Antibody binding to a Bacillaceae DUF1797 domain-containing protein

A methionine, the very first residue of the target chain, lies in a binding site formed by helices and a neighboring stretch of β-strand. The target is a DUF1797 domain-containing protein from Bacillaceae, and the binder is an antibody Fv. All structures and binding effects described here are computed, not measured.

Target sequence: MSLDHIKNMLKTMMFYGNSQITQTVSKNQKTILSVSYKKENNMFEITYLEPAAIETHSDVDSTALAIEEAIHSHVKTPS

Starting Fv: VH: EVQLVESGGGLVQPGGSLRLSCAASGFTFSDYDMSWVRQAPGKGLEWVSLISDFDFIFYADSVKGRFIISRDNSKNTLYLQMNSLRAEDTAVYYCARDLDGYYSGVWGQGTTVTVSS VL: DIQLTQSPSFLSASVGDRVTITCRASQGVENYFAWYQQKPGKAPKLLIYGASSLQSGVPSRFSGSGSGTEFKLTISSLQPEDFATYYCQQSKYPSDITFGQGTRLEIK

Structure prediction before any mutation:
């Protein structure tokens, strides 16, 4: 999934106001992160599972880059 | 060679369920985004659902809440669980392997679903 | 939903003709756009992706142009095997992927 499509997905989460939608990112049935949009403070929230962490982002671009980086790091297995 | 083979279609009553399968071969299945696209008899193409290589999942509004897309990378298989079927779900269902940008570059032959009393 | 409207719905042309099919989007889709060919009883085949990129194995007589809301598929010299139905597709938002209603091309 390209960076541009991640951005367009995040825009959809903001615009259509479905504040309870959480998008899960996983590979081989193993969850990597989830992302949701919190309308009460206009922030994206990324919940990482390994290691467990929570980040907040105020805009689509920074959120999309964080998701792409997590995906990229998971694909690069140790040599 | 790349191949996609759909199965699991059939005749079902309204309100019933079916599970479609798409067996993939000739490529690294886990690296690709996959879609379901349907075509009602004598009609055009309708996108149904997609699942990314990192399990981003999206549905058309017409099937949201009734259909569940999934993948099993260990079996090279894409699935579509169809619940609460309606007459308007009658179609040939195609499995597709998507390019970046969600253009469907490889298609199966389709499996036919008929929802009728 | 971003709606795609193709024109014409039916087209009859002779071998060797230059044929153009137009697709209009109800909203701008940038270059997230594709064209497909479907012959009777067969699955669709991707022709053009990214508005203008030719898919591998597709003859060079096919070309795509446009951006935003108006897109065109052109066949520069129509061949007998080009009898088919053609569909446009937009994919700007992964939650809203749509196809046009189709254009049936018949060879005179």
């Amino acid at each position: 999934m390209s960076l541009d499509h991640i951005k367009n997905m995040l825009k959809t989460m903001m615009f259509y106001g479905n504040s309870q939608i959480t998008q899960t990112v996983s590979k081989n049935q193993k969850t990597i992160l989830s992302v949701s949009y919190k309308k009460e403070n206009n922030m994206f929230e990324i919940t990482y599972l390994e290691p467990a962490a929570i980040e907040t982002h105020s805009d689509v671009d920074s959120t999309a880059l964080a998701i792409e980086e997590a995906i990229h790091s998971h694909v690069k297995t140790p040599s | 060679e790349v191949q996609l083979v759909e199965s699991g279609g059939g005749l079902v009553q309204p309100g019933g369920s079916l599970r479609l399968s798409c067996a993939a071969s000739g490529f690294t299945f886990s690296d690709y985004d996959m879609s379901w696209v349907r075509q009602a008899p004598g009609k055009g193409l309708e996108w149904v659902s997609l699942i990314s290589d990192f399990d981003f999942i999206f549905y058309a509004d017409s099937v949201k809440g009734r259909f569940i897309i999934s993948r099993d990378n260990s079996k090279n298989t894409l699935y579509l669980q169809m619940n609460s079927l309606r007459a308007e779900d009658t179609a040939v269902y195609y499995c597709a392997r998507d390019l970046d940008g969600y253009y469907s570059g490889v298609w199966g032959q389709g499996t036919t679903v008929t929802v009728s009393s | 939903d971003i709606q795609l409207t193709q024109s014409p719905s039916f087209l009859s042309a002779s071998v060797g003709d230059r044929v153009t099919i137009t697709c209009r989007a109800s909203q701008g889709v940038e270059n997230y756009f594709a064209w497909y060919q479907q012959k009777p009883g067969k699955a669709p085949k991707l022709l053009i992706y990214g508005a203008s990129s030719l898919q591998s194995g597709v003859p060079s007589r096919f070309s795509g142009s446009g951006s935003g809301t108006e897109f065109k598929l052109t066949i520069s010299s129509l061949q007998p095997e080009d009898f088919a139905t053609y569909y446009c597709q937009q994919s700007k938002y992964p939650s809203d992927i749509t196809f046009g209603q189709g254009t049936r091309l018949e060879i005179k």

Residues are numbered sequentially along each chain, without an antibody numbering scheme. In the starting model, CDR-H2 runs alongside the target strand around V25 and S26, with heavy F54, F56 and F58 facing a largely nonpolar surface that includes target M1, M9, V25 and I71. CDR-L3 meets the target helix carrying H5 and N8. Each design is compared with the reference, meaning the best design so far, which is initially the starting Fv.

If light E30G is applied to the starting Fv, binding is predicted to go down. The CDR-L1 glutamate has no lasting contact with the target, and the glycine variant cannot be placed reliably in a complex. The contacts offer no explanation, and the reference is unchanged.

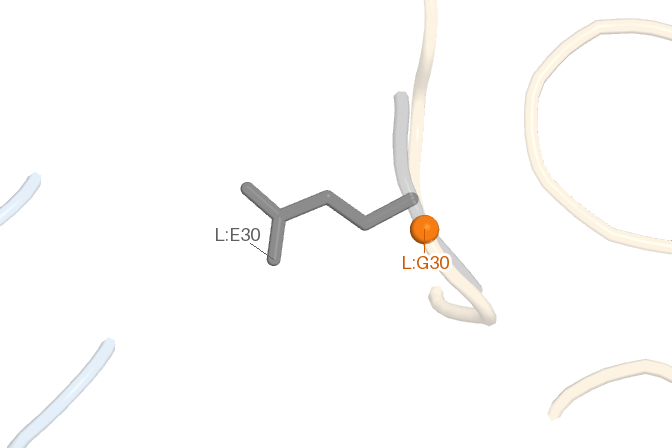
Light E30G, with no target residue near enough to draw; close-ups show the old side chain in gray, the new one in orange and target residues in blue. Throughout, dashed lines are the polar contacts of just the one model drawn; some don't hold up in repeat predictions, and the text doesn't count them.

The mutant combining light K92N, P94R and S95Y should bind the target less avidly than the reference. In the reference, light K92 hydrogen-bonds to target N8 through backbone, light P94 rests against target M1 and H5, and light S95 grazes target T12. The mutant yields no dependable model of the complex. Two bulky side chains and the loss of a proline may disrupt CDR-L3, but no single substitution can be blamed, and none is kept.

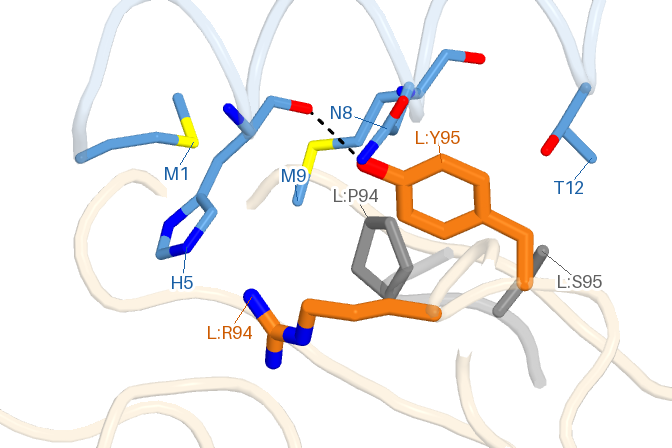
Light S95Y and P94R beside target M1, H5, N8, M9 and T12.

The complex formed with heavy F54Y, heavy L99I and light S95A together is likely much tighter than with the reference. The tyrosine at heavy 54 keeps the phenylalanine's contacts with target V25, K27, I32 and I71 and its main-chain hydrogen bond to target S26, while exchanging target H74 and V75 for M1. Light A95 settles against target Y16, where the serine only brushed T12. Heavy 99, in CDR-H3, has no persistent target contact with either side chain.

The surrounding interface also shifts. Heavy I57 gains a backbone hydrogen bond to target Q23, heavy F58 moves from target M1 to T12, and light Y93 reaches target F15. Light Y32 and S91 lose their contacts with target H5. This suggests that the Fv is seated differently, although the credit cannot be divided among the substitutions. All three carry forward in the new reference.

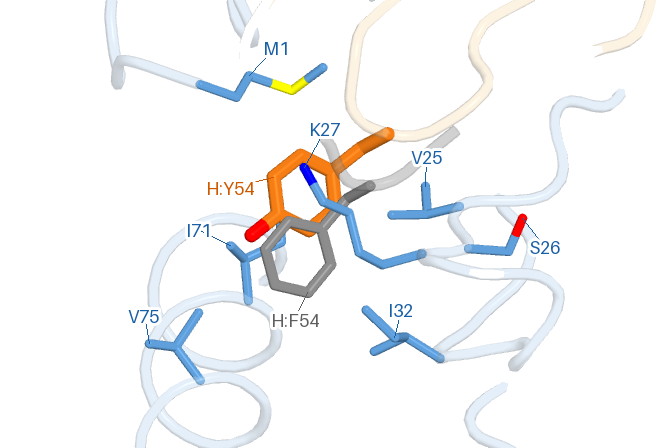
Heavy F54Y among target M1, V25, S26, K27, I32, I71 and V75.

Introduced into this reference, light A95M is a predicted setback for binding. The methionine keeps the alanine's contact with target Y16 and adds target T12. Touching more of the helix brings no benefit here, perhaps because a long, flexible side chain is costly to fit into this space. Alanine stays.

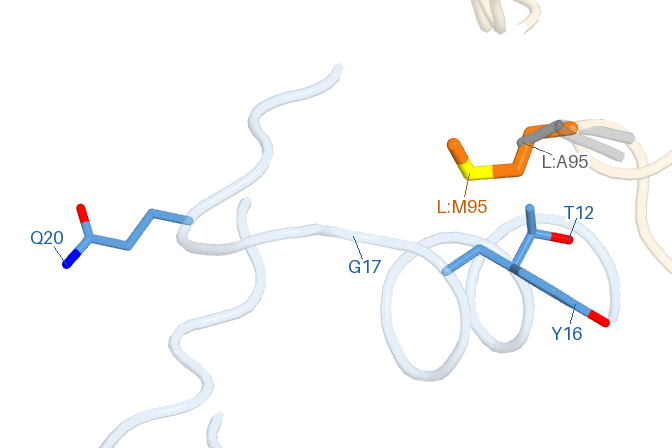
Light A95M near target T12, Y16, G17 and Q20.

Heavy L50S, when compared with the reference, produces looser binding in the prediction. The CDR-H2 leucine just reaches target M9, whereas serine has no regular contact, and light Y93 also loses target F15. Leucine may provide nonpolar support for neighboring interface residues that a small polar side chain cannot, and it is retained.

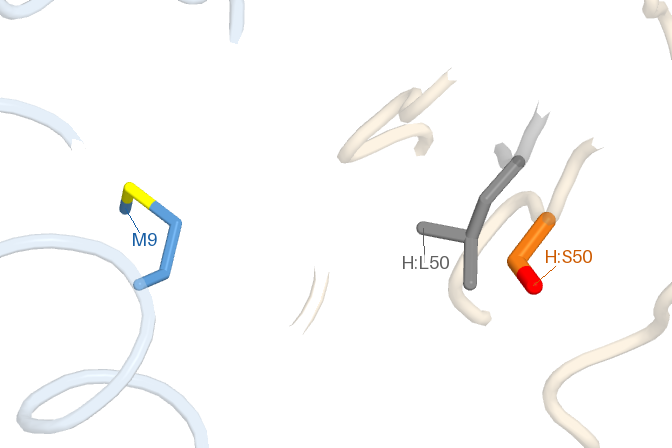
Heavy L50S near target M9.

If heavy Y54W is applied, binding is expected to go down. Tryptophan preserves the tyrosine's contacts and also lies against target S26 and H74, but the adjacent heavy D53 loses its backbone hydrogen bond to target K27. The larger ring may fit only by nudging the loop out of position, so tyrosine remains.

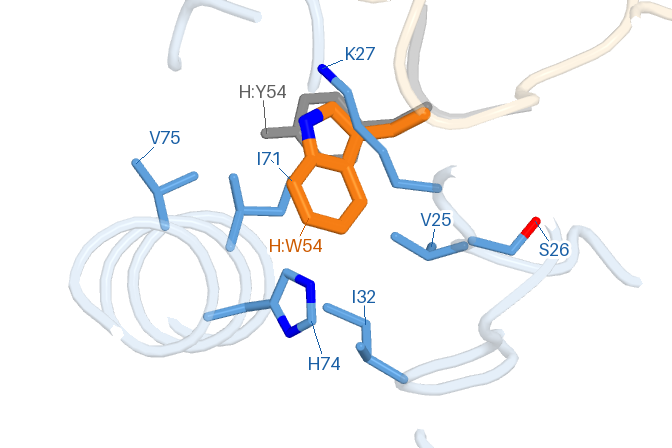
Heavy Y54W among target V25, S26, K27, I32, I71, H74 and V75.

The heavy F56A mutant should bind the target far less avidly than the reference. The CDR-H2 phenylalanine spans target M1, M9, Q23 and V25, linking the helix to the strand, while alanine reaches only M1. New contacts appear between heavy S52 and target M1, light Y32 and target D4, and light K92 and target N8. They apparently cannot make up for the nonpolar surface that the ring buried, and the substitution is dropped.

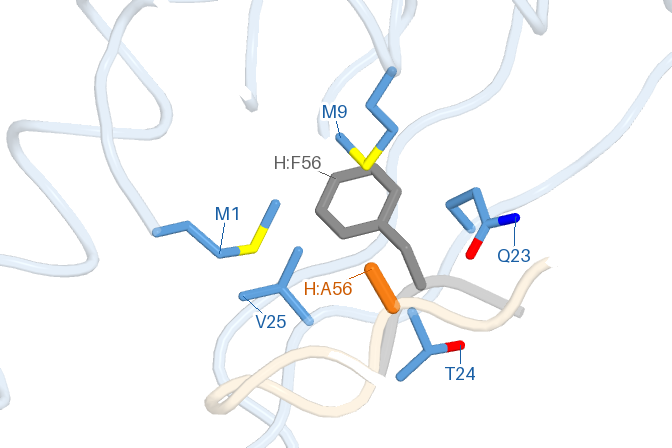
Heavy F56A with target M1, M9, Q23, T24 and V25.

The complex formed by the target and the Fv bearing heavy F58L is likely much looser than with the reference. Phenylalanine covers target M9 and T12, but leucine only skims M9. Heavy S52 picks up target M1 as heavy Y54 loses it, and light Y93 leaves target F15. Hydrophobicity alone seems insufficient without the ring's reach and flat face, and heavy F58 is kept.

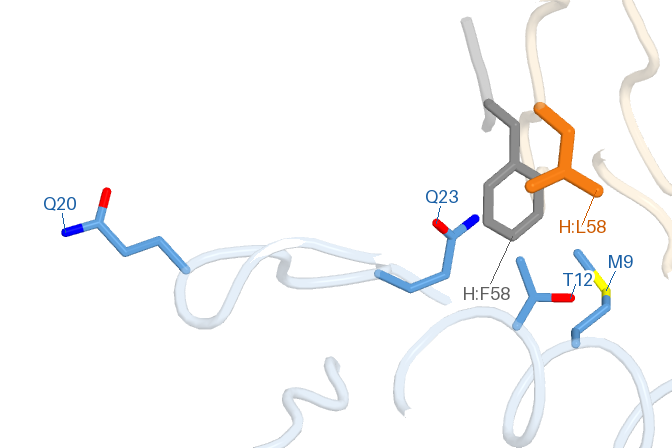
Heavy F58L with target M9, T12, Q20 and Q23.

Introduced into the reference, heavy Y54M is predicted to be a major setback. The tyrosine sits among target M1, V25, K27, I32 and I71, and with methionine in its place no reliable binding arrangement emerges. Taken with the tryptophan result, this suggests that the pocket suits a single rigid ring better than either a flexible chain or a larger ring system. The reference stands.

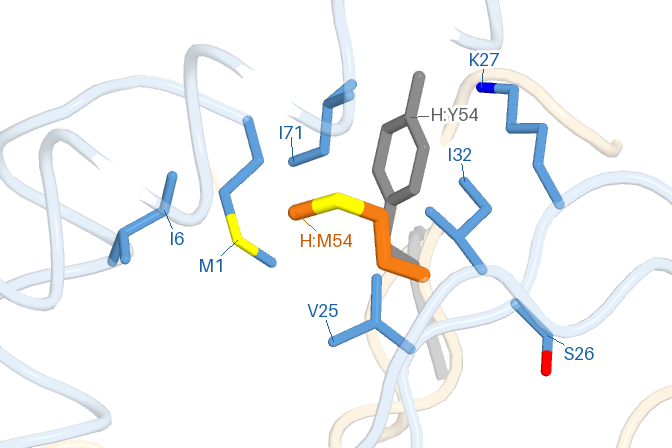
Heavy Y54M with target M1, I6, V25, S26, K27, I32 and I71.

Heavy S52D produces much looser computed binding than the reference. The CDR-H2 serine lies at the fringe of target M1 and M9. Aspartate presses against M9, and light Y93 again loses target F15. A carboxylate next to methionine probably gives up water without gaining a polar partner, so serine is retained.

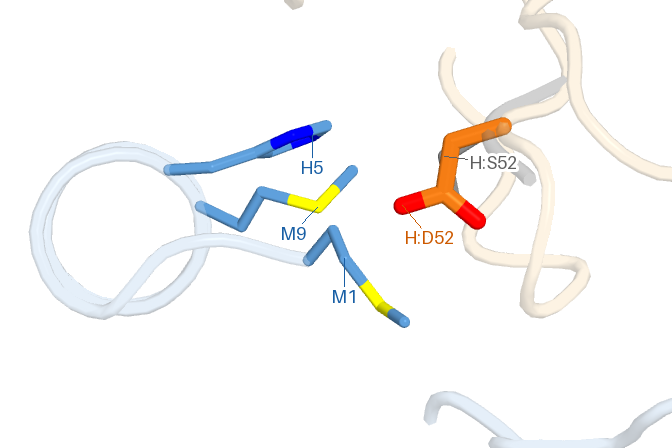
Heavy S52D near target M1, H5 and M9.

If light Y93D is applied, binding is predicted to fall sharply. In the reference, this CDR-L3 tyrosine lies against target T12, F15 and Y16, and the aspartate variant gives no trustworthy complex. A short, charged side chain is presumably a poor match for that partly aromatic helix face, and the tyrosine stays.

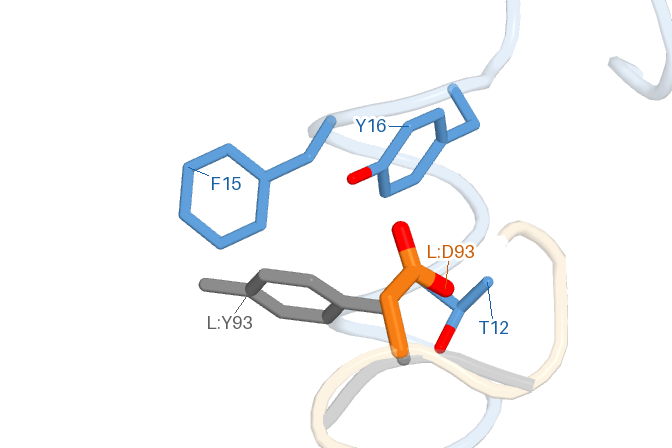
Light Y93D, with the variant laid onto the earlier design's pose, beside target T12, F15 and Y16.

The heavy I57H mutant should bind the target about as well as the reference. Histidine retains the isoleucine's backbone hydrogen bond to target Q23 and adds another hydrogen bond to the same residue. The extra bond may simply replace one made with water. With no clear advantage, the substitution is not adopted.

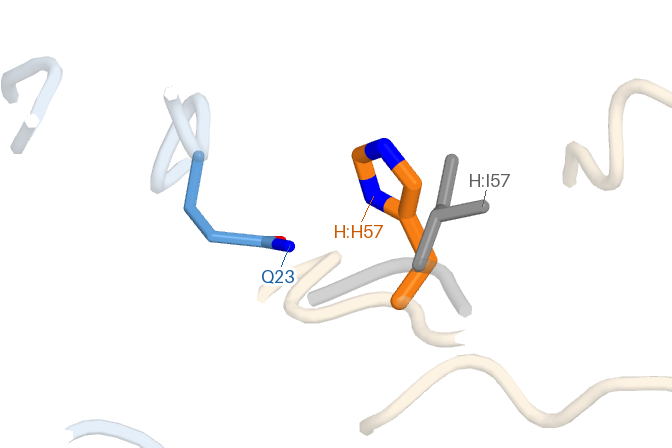
Heavy I57H beside target Q23.

The complex bearing heavy I57P is likely far looser than with the reference. Isoleucine, like histidine, makes a backbone hydrogen bond to target Q23, whereas the proline variant has no well-defined placement. Proline lacks an amide hydrogen and restricts the main chain, so the two results suggest that the backbone matters more here than the side chain. Isoleucine remains.

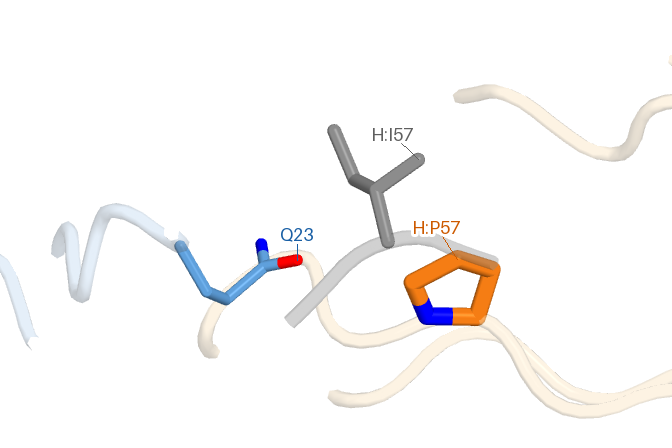
Heavy I57P beside target Q23.

Introduced into the reference, light A95T is expected to be a large setback. Threonine contacts target T12 instead of the alanine's Y16. Heavy Y54 swaps target M1 for H74, heavy I57 loses its bond to target Q23, and heavy F58 loses target T12, partly restoring the starting arrangement. Since methionine is also unfavorable, light 95 seems to need a small side chain, with a branch close to the backbone especially awkward. Alanine is kept.

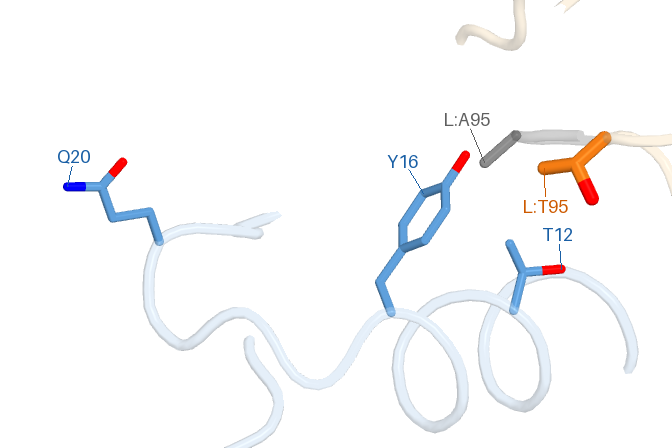
Light A95T near target T12, Y16 and Q20.

Heavy F56L, when compared with the reference, produces much looser predicted binding. Leucine retains target M1, M9 and V25 but misses Q23. Heavy Y54, I57 and F58 shift just as they do with light A95T, and light Y32 and S91 return to target H5. Because both leucine and alanine fall well short, the full ring probably helps hold the Fv in its reference position, and it stays.

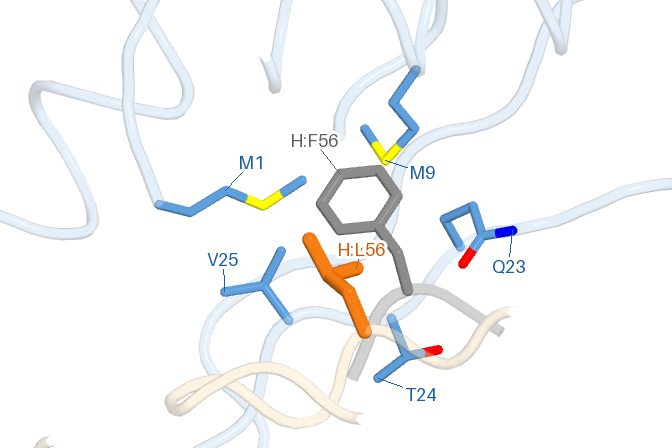
Heavy F56L with target M1, M9, Q23, T24 and V25.

If light K92L is applied, binding is predicted to go up. Lysine and leucine both make only glancing contact with target N8, so the contacts do not account for the gain. Removing a positive charge or altering the conformational preference of CDR-L3 could contribute. This design becomes the reference.

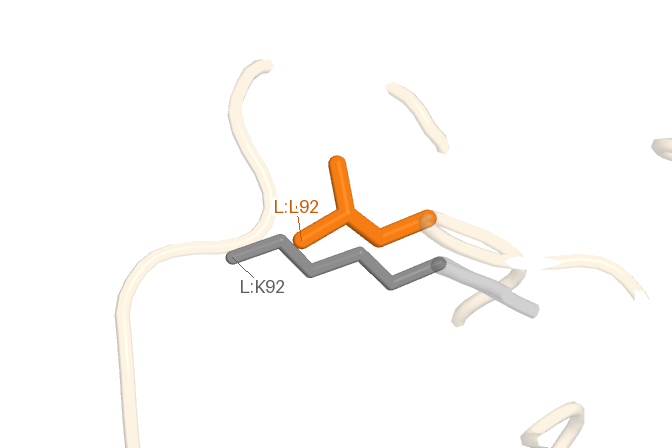
Light K92L, with no target residue near enough to draw.

The heavy D55Y mutant should bind the target far less avidly than the new reference. The CDR-H2 aspartate lies against target S26 and hydrogen-bonds to it, while the tyrosine variant cannot be positioned with any certainty. A short hydrogen-bond acceptor plausibly suits this polar strand edge, and perhaps the turn of the loop, better than a bulky ring. Aspartate is retained.

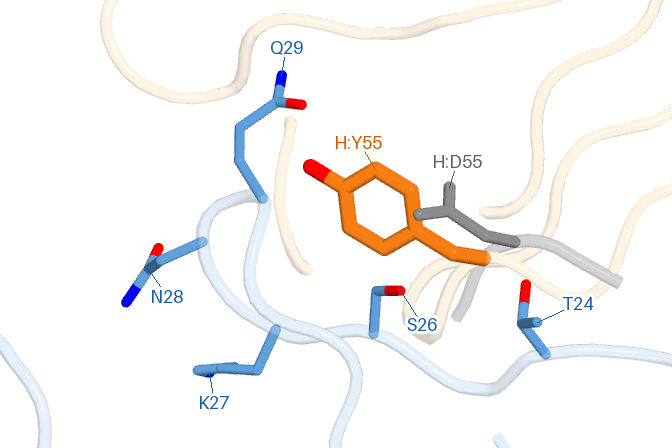
Heavy D55Y with target T24, S26, K27, N28 and Q29.

The complex formed when light E30G is added to the current reference is likely tighter. Neither glutamate nor glycine holds a contact with the target, and the only change seen is that light Y93 loses target Y16, which does not explain a gain. The same substitution is predicted to hurt the starting Fv, so its effect appears to depend on the rest of the binder. Here it is kept.

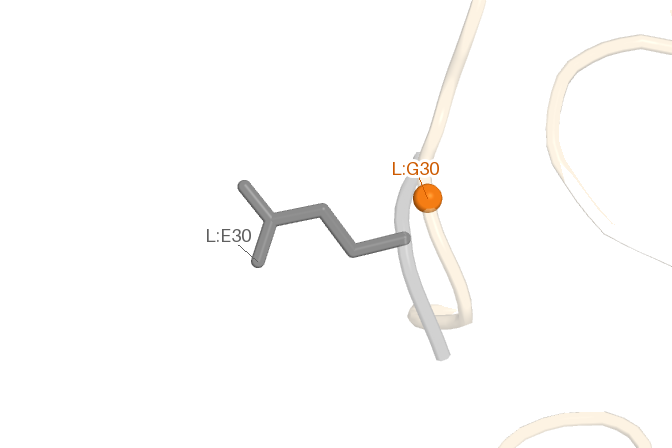
Light E30G in the updated Fv, with no target residue near enough to draw.

The best design overall carries heavy F54Y and L99I with light E30G, K92L and S95A. It is predicted to bind far better than the starting Fv, and its interface is modelled with confidence.

Final Fv: VH: EVQLVESGGGLVQPGGSLRLSCAASGFTFSDYDMSWVRQAPGKGLEWVSLISDYDFIFYADSVKGRFIISRDNSKNTLYLQMNSLRAEDTAVYYCARDIDGYYSGVWGQGTTVTVSS VL: DIQLTQSPSFLSASVGDRVTITCRASQGVGNYFAWYQQKPGKAPKLLIYGASSLQSGVPSRFSGSGSGTEFKLTISSLQPEDFATYYCQQSLYPADITFGQGTRLEIK

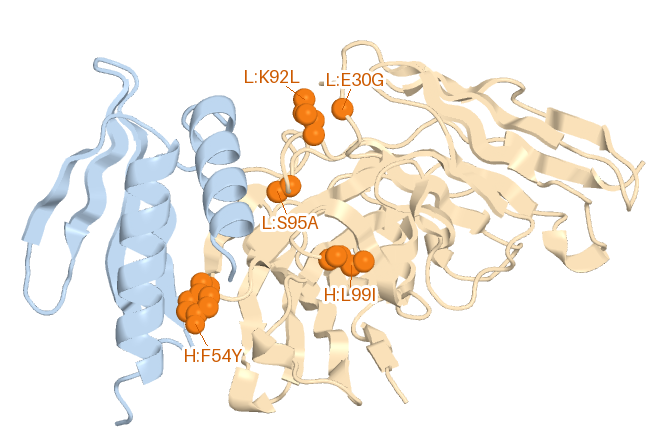
The whole final complex, with the target in pale blue, the binder in pale orange and side chains that differ from the start as orange spheres.

For this target, the predictions favor an interface built on aromatic side chains in CDR-H2. In the final model, heavy Y54 sits among target M1, V25, K27, I32 and I71, heavy F56 bridges target M1 and M9 to Q23 and V25, and heavy F58 covers target M9, T12 and M13. Hydrogen bonds align the loop with the target strand, from heavy D53 to target K27, heavy Y54 and D55 to target S26, and heavy I57 to target Q23. These call for a short polar residue at heavy 55 and an unhindered backbone at heavy 57, where isoleucine and histidine both serve.

Along the target helix, heavy D33 and D100 meet target H5, heavy Y102 meets target N8, and light P94 lies against target N8 and M9, although none of these is tested alone. The predictions favor tyrosine at light 93, which ends up against target K11, along with alanine at light 95, leucine at heavy 50 and serine at heavy 52. Light L92 helps for unclear reasons, as does light G30 in the later background. The changes to avoid, according to the predictions, are aliphatic replacements for the CDR-H2 rings, tryptophan at heavy 54, a bulky ring at heavy 55, proline at heavy 57, aspartate at heavy 52 or light 93, and added bulk at light 95.